The target is the protein encoded by the Wollemia nobilis transcript Ref_Wollemi_Transcript_18630_628, or possibly one domain of it.

Target sequence: MADEKQQQSQLNVGRNEQQSEMSEEQRKKLFNVNTAPLRTWPEVVGMSAEDAKNKIQSENPDLTVVIIPEHSIVTLEYNRNRVRLFVDSNCRVTKTPMIG

Starting binder sequence: GPPERTRSIEMDYDPDGNGVLARVNATYTYRTPDARMSATIRIIVRADGSLDITTTFKAEYSNDEGRLAAAQAYDEFRREVEDRVIEFLRRNQ

A model of the two together, with the target as the first chain:
């Protein structure tokens, strides 16, 4: 993330020059959605599940990481706030994780 | 070839006085050789400005590239739906 808006100087002005614009944070709160860019983590393949989870959540603490044995049947629904970690019997990541 | 898409965003106004200003019904389908996806987004816009949001999403993917492309397409559609609700709220203060 090259830039971020933490300082929205004086947006609560009813003047025409200060048009109400919804920030990404306001949008996230209104619609209750994760707006972080979509991403995959190929670099964590082969890591322990614990280390992979820590790396993913350090980058985006709002993501829910779900550890799944690699042969488990999973639902096909998409969840923008979730990363599934598929692991082998040694709890090592076997597939590139991605949001969804 | 290019992805096949269908998209529909309908906003119906509900003036029945139960605190609901509008209902949004949005549907989206997306199909490539590597992915098929369908989604619905239903939003109830309440008079106090709060939203009740229900979504469904079904998808099949052949590979990670197809999965990522479908997710990006869904994110773009979802954002379009959000923009319509934001515009509605601004106009109906």
């Amino acid at each position: 993330m090259a830039d971020e808006k933490q300082q929205q100087s004086q947006l609560n002005v009813g003047r025409n020059e200060q048009q109400s614009e919804m920030s990404e944070e306001q949008r996230k709160k209104l619609f209750n959605v994760n707006t972080a860019p979509l991403r995959t983590w190929p670099e964590v393949v082969g890591m322990s599940a614990e280390d992979a989870k820590n790396k993913i959540q350090s980058e985006n603490p709002d993501l829910t990481v779900v550890i799944i044995p690699e042969h488990s049947i999973v639902t096909l629904e998409y969840n923008r706030n979730r990363v599934r970690l598929f692991v082998d019997s040694n709890c090592r990541v076997t597939k590139t994780p991605m949001i969804g | 070839g290019p992805p096949e898409r269908t998209r529909s965003i309908e906003m119906d106004y509900d003036p029945d006085g139960n605190g609901v200003l509008a209902r949004v019904n949005a549907t989206y389908t997306y199909r490539t050789p590597d992915a098929r996806m369908s989604a619905t987004i239903r939003i109830i816009v309440r008079a106090d400005g709060s939203l009740d949001i229900t979504t469904t999403f079904k998808a099949e993917y052949s590979n990670d590239e197809g999965r990522l492309a479908a997710a990006q397409a869904y994110d773009e559609f979802r954002r379009e739906v959000e923009d319509r609700v934001i515009e509605f709220l601004r106009r109906n203060q």

All structures and binding outcomes here are computed predictions, not laboratory measurements.

The first binder variant is G49A/D75E/L89V. G49, on strand 4, and L89, on the helix, only graze the target's L30, while D75, also helical, packs against the target's L38 and forms a salt bridge with its R80. In simulations of the complex, this variant is predicted to bind about as favorably as the starting design, which is kept. In a shifted pose, E75 retains both contacts and adds a hydrogen bond to the target's Y78, and V89 rests on its L30. Preserving the negative charge may be why position 75 tolerates a longer side chain.

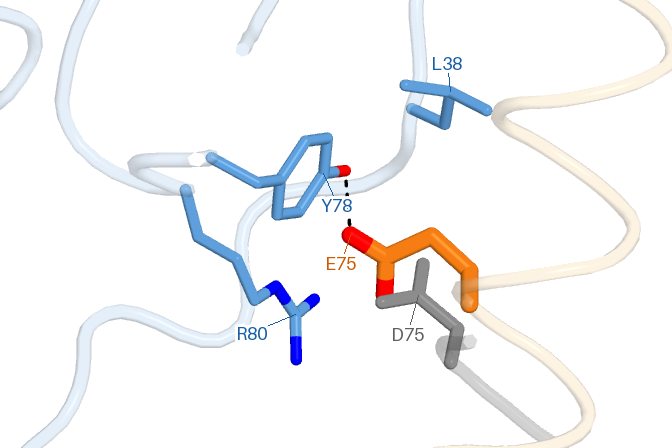
D75E is shown with the old side chain in gray, the new one in orange, and the target's L38, Y78 and R80 in blue. In every panel, a dashed line is a polar contact in that particular model; a bond that most other predictions lack is treated as absent in the text.

F57W/R78K alters a strand 4 ring that lies against the target's Y78 and a helix arginine near the like-charged target R80. The pair leaves predicted binding about where it was and is not kept. The pose shifts, W57 spans the target's E77 and Y78, and K78 brushes its V33. Both substitutions conserve chemical character, which may explain the tolerance.

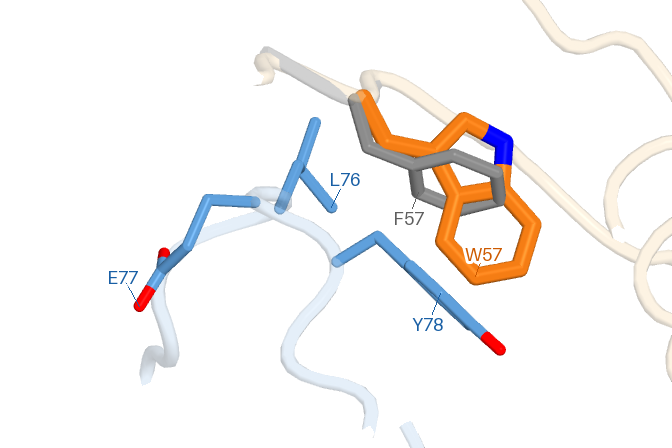
F57W is shown beside the target's L76, E77 and Y78, with the old binder overlaid on the new pose.

L68H/I86L changes two helix residues: L68 lightly touches the target's L38 and M98, and I86 packs against its M22 and F31. This binder is predicted to roughly match the starting design and is set aside. As the pose shifts, H68 settles on the target's T40 and M98, while L86 keeps F31 but trades M22 for Q26. The contacts seem rearranged more than improved.

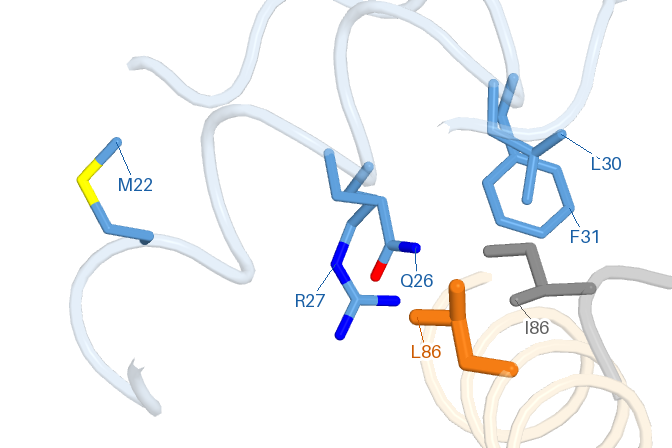
I86L is shown with the target's M22, Q26, R27, L30 and F31.

E60V/D75K/I86Y replaces E60, a strand 4 residue with no lasting target contact, along with the salt-bridging D75 and the nonpolar I86. Judged against the starting design, its modelled hold on the target is looser, and it is dropped. No reliable pose emerges. Lysine would bring a positive charge up to the target's R80, a plausible source of repulsion, although the bulky Y86 could also interfere.

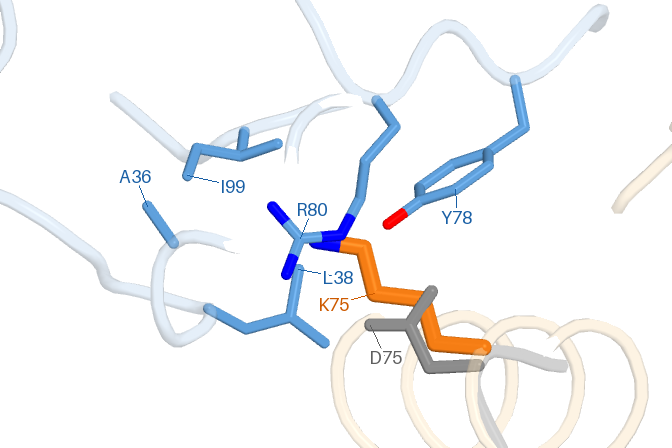
D75K is overlaid on the earlier pose, near the target's A36, L38, Y78, R80 and I99.

F57Y/R67L/D75H again changes F57 and D75, together with R67, a helix residue resting on the target's M98. In simulations, the variant is predicted to bind less favorably than the starting design and is discarded. Its placement is uncertain. Histidine cannot supply aspartate's negative charge to the target's R80, so the loss of that salt bridge is again a suspect.

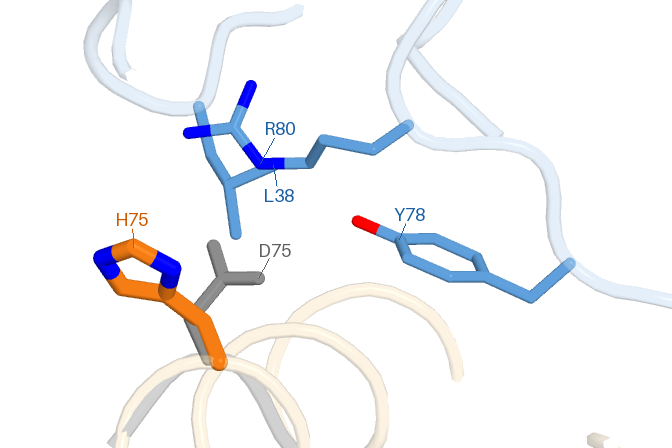
D75H is overlaid on the earlier pose, near the target's L38, Y78 and R80.

In I43M/E82S, the original I43 on strand 3 just reaches the target's F31. E82, on the helix, packs against the target's R27 and F31 and pairs its charge with R27. These substitutions shift predicted binding unfavorably and are not kept. The model finds no dependable pose. Short, neutral serine would probably give up both the packing and the salt bridge.

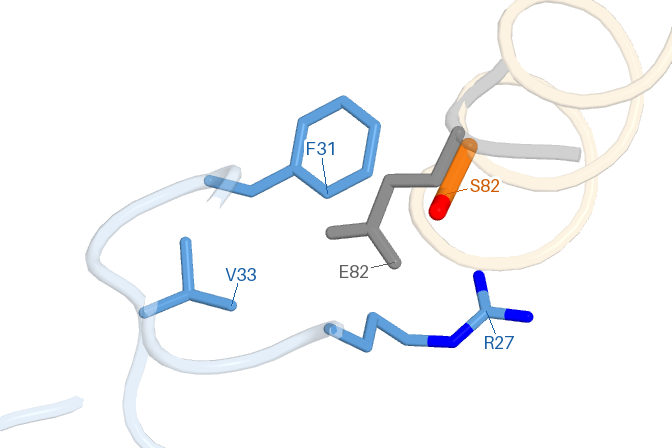
E82S is overlaid on the earlier pose, near the target's R27, F31 and V33.

L51I/R67I changes L51, which lies on strand 4 against the target's L30 and F31, and R67, the partner of the target's M98. The binder is expected to roughly match the starting design, which stays in place. In a shifted pose, I51 keeps only the target's L30, and I67 moves onto its Y78. The arginine at 67 therefore appears dispensable.

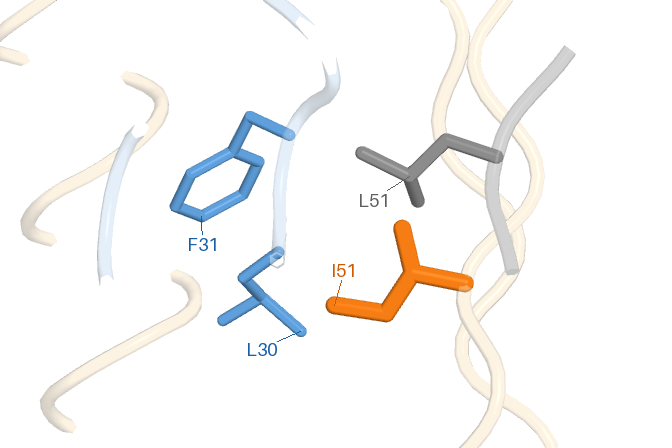
L51I is shown with the target's L30 and F31.

A71R/E82L replaces the small helix residue A71, which touches the target's Y78, and the acidic E82, paired with its R27. Judged against the starting design, the predicted hold is looser, and the variant is dropped. No trustworthy pose results. Leucine cannot form the salt bridge, and R71 would bring charge into a largely nonpolar patch; either could be responsible.

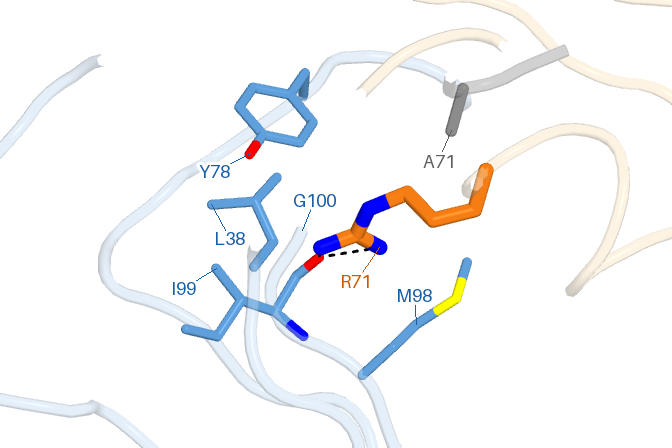
A71R is shown with the target's L38, Y78, M98, I99 and G100.

I53L/F57Y alters two strand 4 residues, I53 against the target's F31 and F57 against its Y78. In simulations, this variant is predicted to bind more favorably than the starting design and becomes the best design so far. The pose shifts: Y57 stays on the target's Y78, L53 only skims its F31, and the binder's D75 leaves the target's L38. These contacts do not explain the gain. The result does suggest that F57Y was not the liability in F57Y/R67L/D75H.

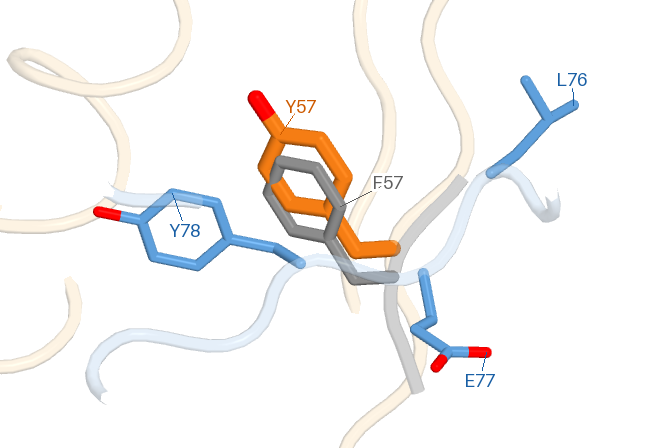
F57Y is shown with the target's L76, E77 and Y78.

A59L/R67Q/E82M changes A59, on strand 4 at the fringe of the target's L76, along with R67 on the target's M98 and E82 on its R27 and F31. Placed in the best design so far, the set shifts predicted binding very unfavorably and is discarded. The pose cannot be assigned with confidence. Methionine has the length of glutamate without its charge, hinting that packing alone is insufficient at 82, though L59 might also crowd the interface.

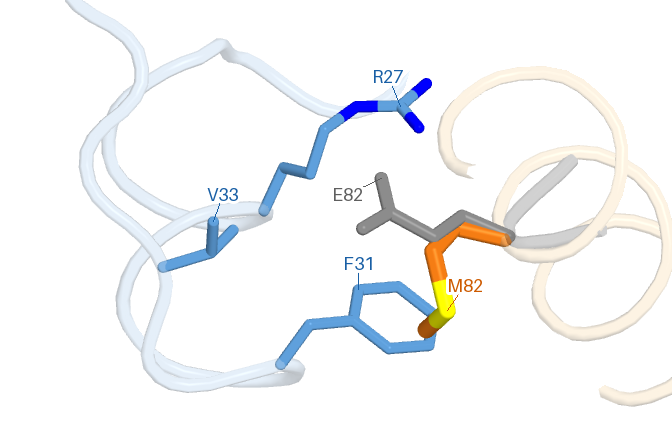
E82M is overlaid on the earlier pose, near the target's R27, F31 and V33.

G66A/A71Y enlarges two helix residues: G66 has no steady partner, and A71 contacts only the target's Y78. This binder is predicted to outbind the best design so far and takes its place. Y71 reaches the target's L38, Y78, M98 and G100, and the binder's L68 now packs against that same L38. The ring probably fills space that alanine left empty. A66 makes no stable contact but may help by stiffening the helix.

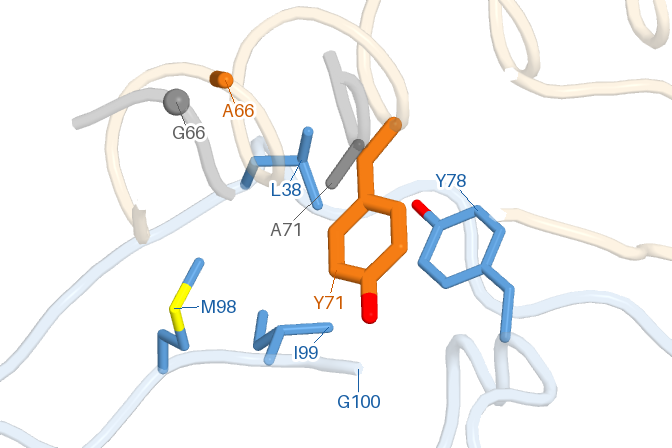
A71Y and G66A are shown with the target's L38, Y78, M98, I99 and G100.

A22L/R67Q combines a change at A22, a strand 2 residue without a regular target contact, with another at R67, still on the target's M98. Judged against the best design so far, the modelled hold is neither firmer nor looser, and the pair is not kept. L22 finds no partner, and Q67 preserves the packing, apparently needing no charge to do so. R67Q is thus an unlikely cause of the loss in A59L/R67Q/E82M.

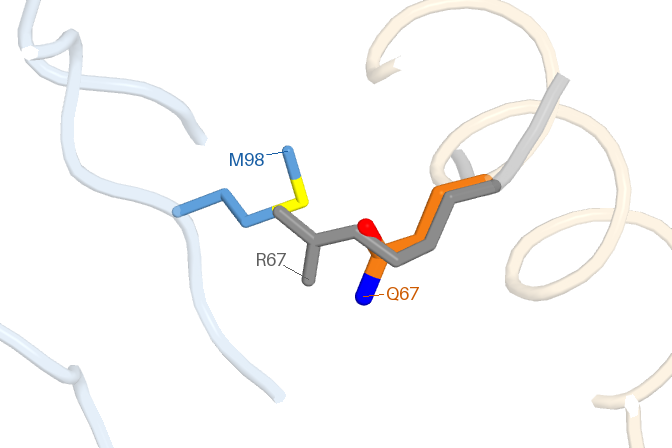
R67Q is shown with the target's M98.

L68G/R90N alters the helix at L68, which now packs against the target's L38 and M98, and at R90, which grazes its S20. In simulations, the variant is expected to bind less favorably than the best design so far and is dropped. N90 gains a hydrogen bond to the target's Q26, but G68 retains only a faint contact with its M98. Glycine removes nonpolar surface and tends to destabilize helices, costs that may outweigh the new bond.

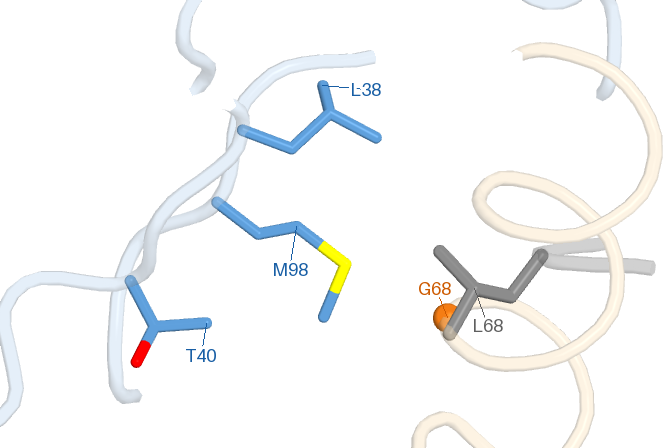
L68G is shown with the target's L38, T40 and M98.

L68K/V85T changes the same leucine and V85, a helix residue lying against the target's F31. The pair shifts predicted binding very unfavorably and is discarded. No reliable pose is found. Both substitutions put polar groups against nonpolar target surface, where shedding water is likely to be costly, and their effects cannot be separated.

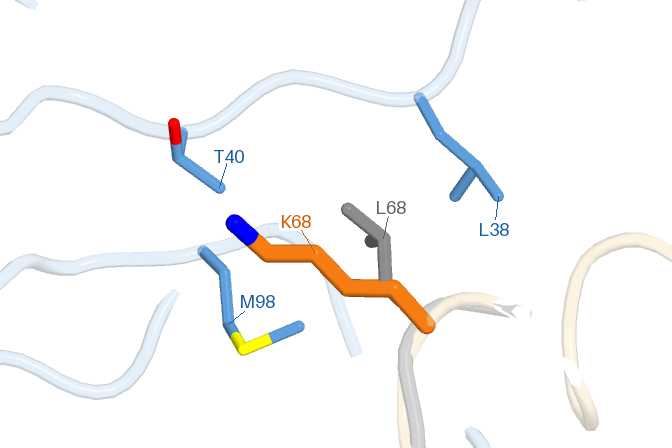
L68K is overlaid on the earlier pose, near the target's L38, T40 and M98.

I44V/T55R/R67Q changes I44 on strand 3 and T55 on strand 4, neither in steady contact with the target, plus R67 on the target's M98. The binder is predicted to outbind the best design so far, and all three substitutions are carried forward. R55 forms a hydrogen bond to the backbone of the target's F31, Q67 stays on its M98, and V44 has no lasting contact. The binder's L53 also packs more closely on the target's F31. Arginine's long reach is the likeliest source of the gain, although no variant isolates it.

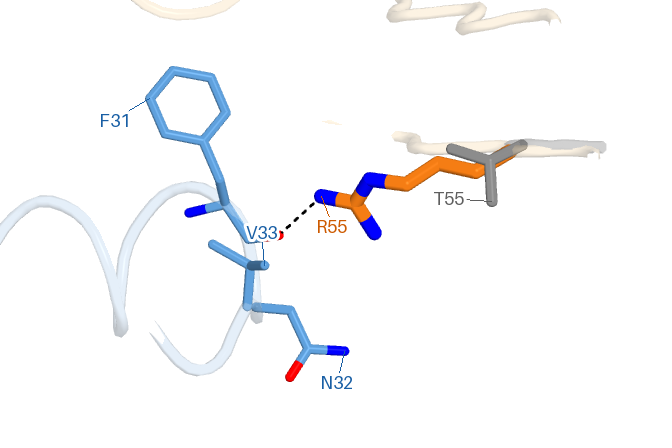
T55R is shown beside the target's F31, N32 and V33, with the old binder overlaid on the new pose.

D64L/E82W/Q93D replaces helix residue D64, which forms a salt bridge with the target's K95 and touches its M98, along with E82, the partner of its R27, and Q93, a loop residue with no steady contact. Judged against the best design so far, the predicted hold is much looser, and the variant is dropped. It has no dependable pose. Removing both interface acids probably breaks salt bridges at opposite ends of the site.

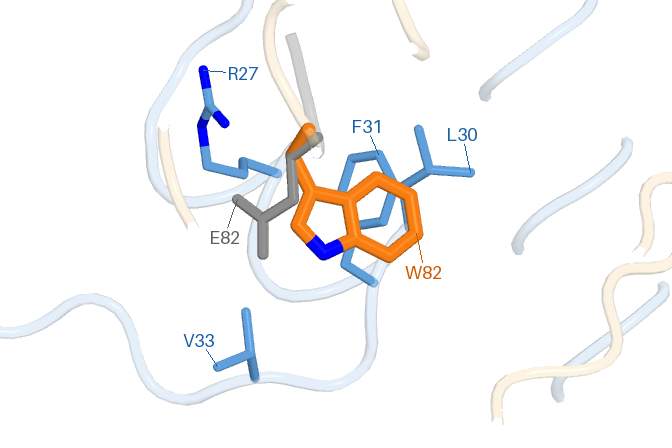
E82W is overlaid on the earlier pose, near the target's R27, L30, F31 and V33.

E82K/R90K reverses the charge facing the target's R27 and conservatively replaces R90, which now has no regular partner. In simulations, this variant is predicted to bind far less favorably than the best design so far and is discarded. Its position on the target is unresolved. Because the change at 90 is mild, repulsion between K82 and the target's R27 is the more likely cause.

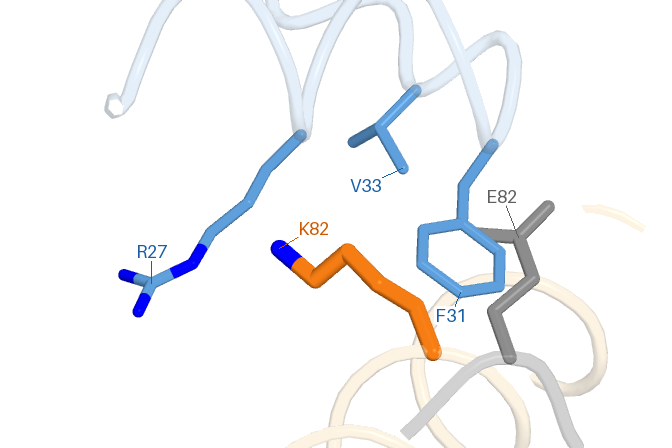
E82K is shown with the target's R27, F31 and V33.

D75E/R79I changes D75, now bonded to the target's Y78 and R80, and the helix residue R79, which forms a salt bridge with the target's E24 while lying against its like-charged R27. The pair shifts predicted binding unfavorably and is not kept. In a shifted pose, E75 preserves its bonds, but I79 loses the salt bridge and scarcely reaches the target's R27. The binder's Y71 also slips off the target's L38. Since D75E was tolerated in an earlier combination, R79I is the stronger suspect.

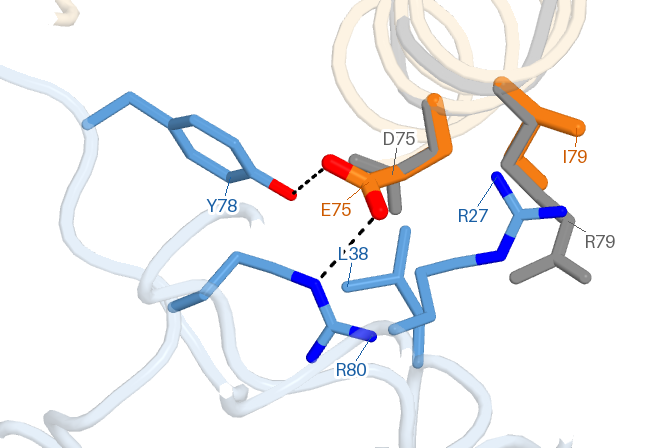
D75E and R79I are shown beside the target's R27, L38, Y78 and R80, with the old binder overlaid on the new pose.

The best design overall carries I44V/I53L/T55R/F57Y/G66A/R67Q/A71Y. It has a confidently modelled interface and is predicted to bind far more favorably than the starting design.

Final binder sequence: GPPERTRSIEMDYDPDGNGVLARVNATYTYRTPDARMSATIRIVVRADGSLDLTRTYKAEYSNDEAQLAAYQAYDEFRREVEDRVIEFLRRNQ

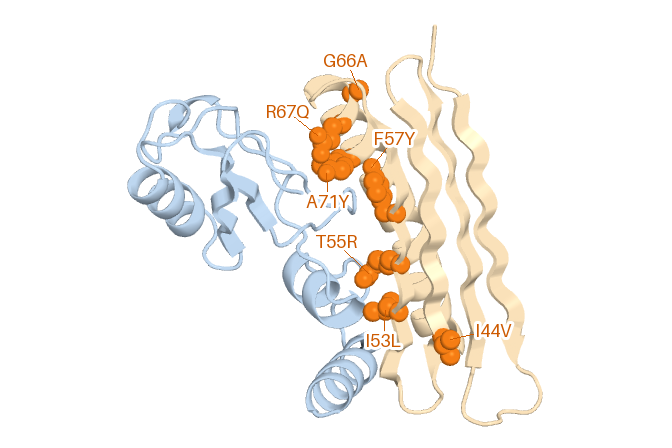
The whole final complex is shown with the target in pale blue, the binder in pale orange, and side chains that differ from the start as orange spheres.

The predictions favor a binder that covers two largely nonpolar patches. Around the target's L30 and F31, they favor aliphatic side chains at binder positions 43, 51, 53, 85 and 86, with arginine at 55 reaching the F31 backbone. Around the target's L38, Y78 and M98, they favor tyrosine at binder positions 57, 71 and 74 and leucine at 68, while position 67 is more permissive.

They also favor complementary charges along the binder's helix: acids at 82 and 83 for the target's R27, at 75 for its R80 and at 64 for its K95, and arginine at 79 for its E24. Position 82 has the most consistent evidence, since every variant replacing its glutamate is predicted to bind worse, though each carries other changes too. The changes to avoid, on these predictions, are neutralizing or reversing the charges at 75 and 82, removing the salt bridges at 64 and 79, and placing glycine or charged side chains where the helix meets nonpolar target surface at 68 and 71.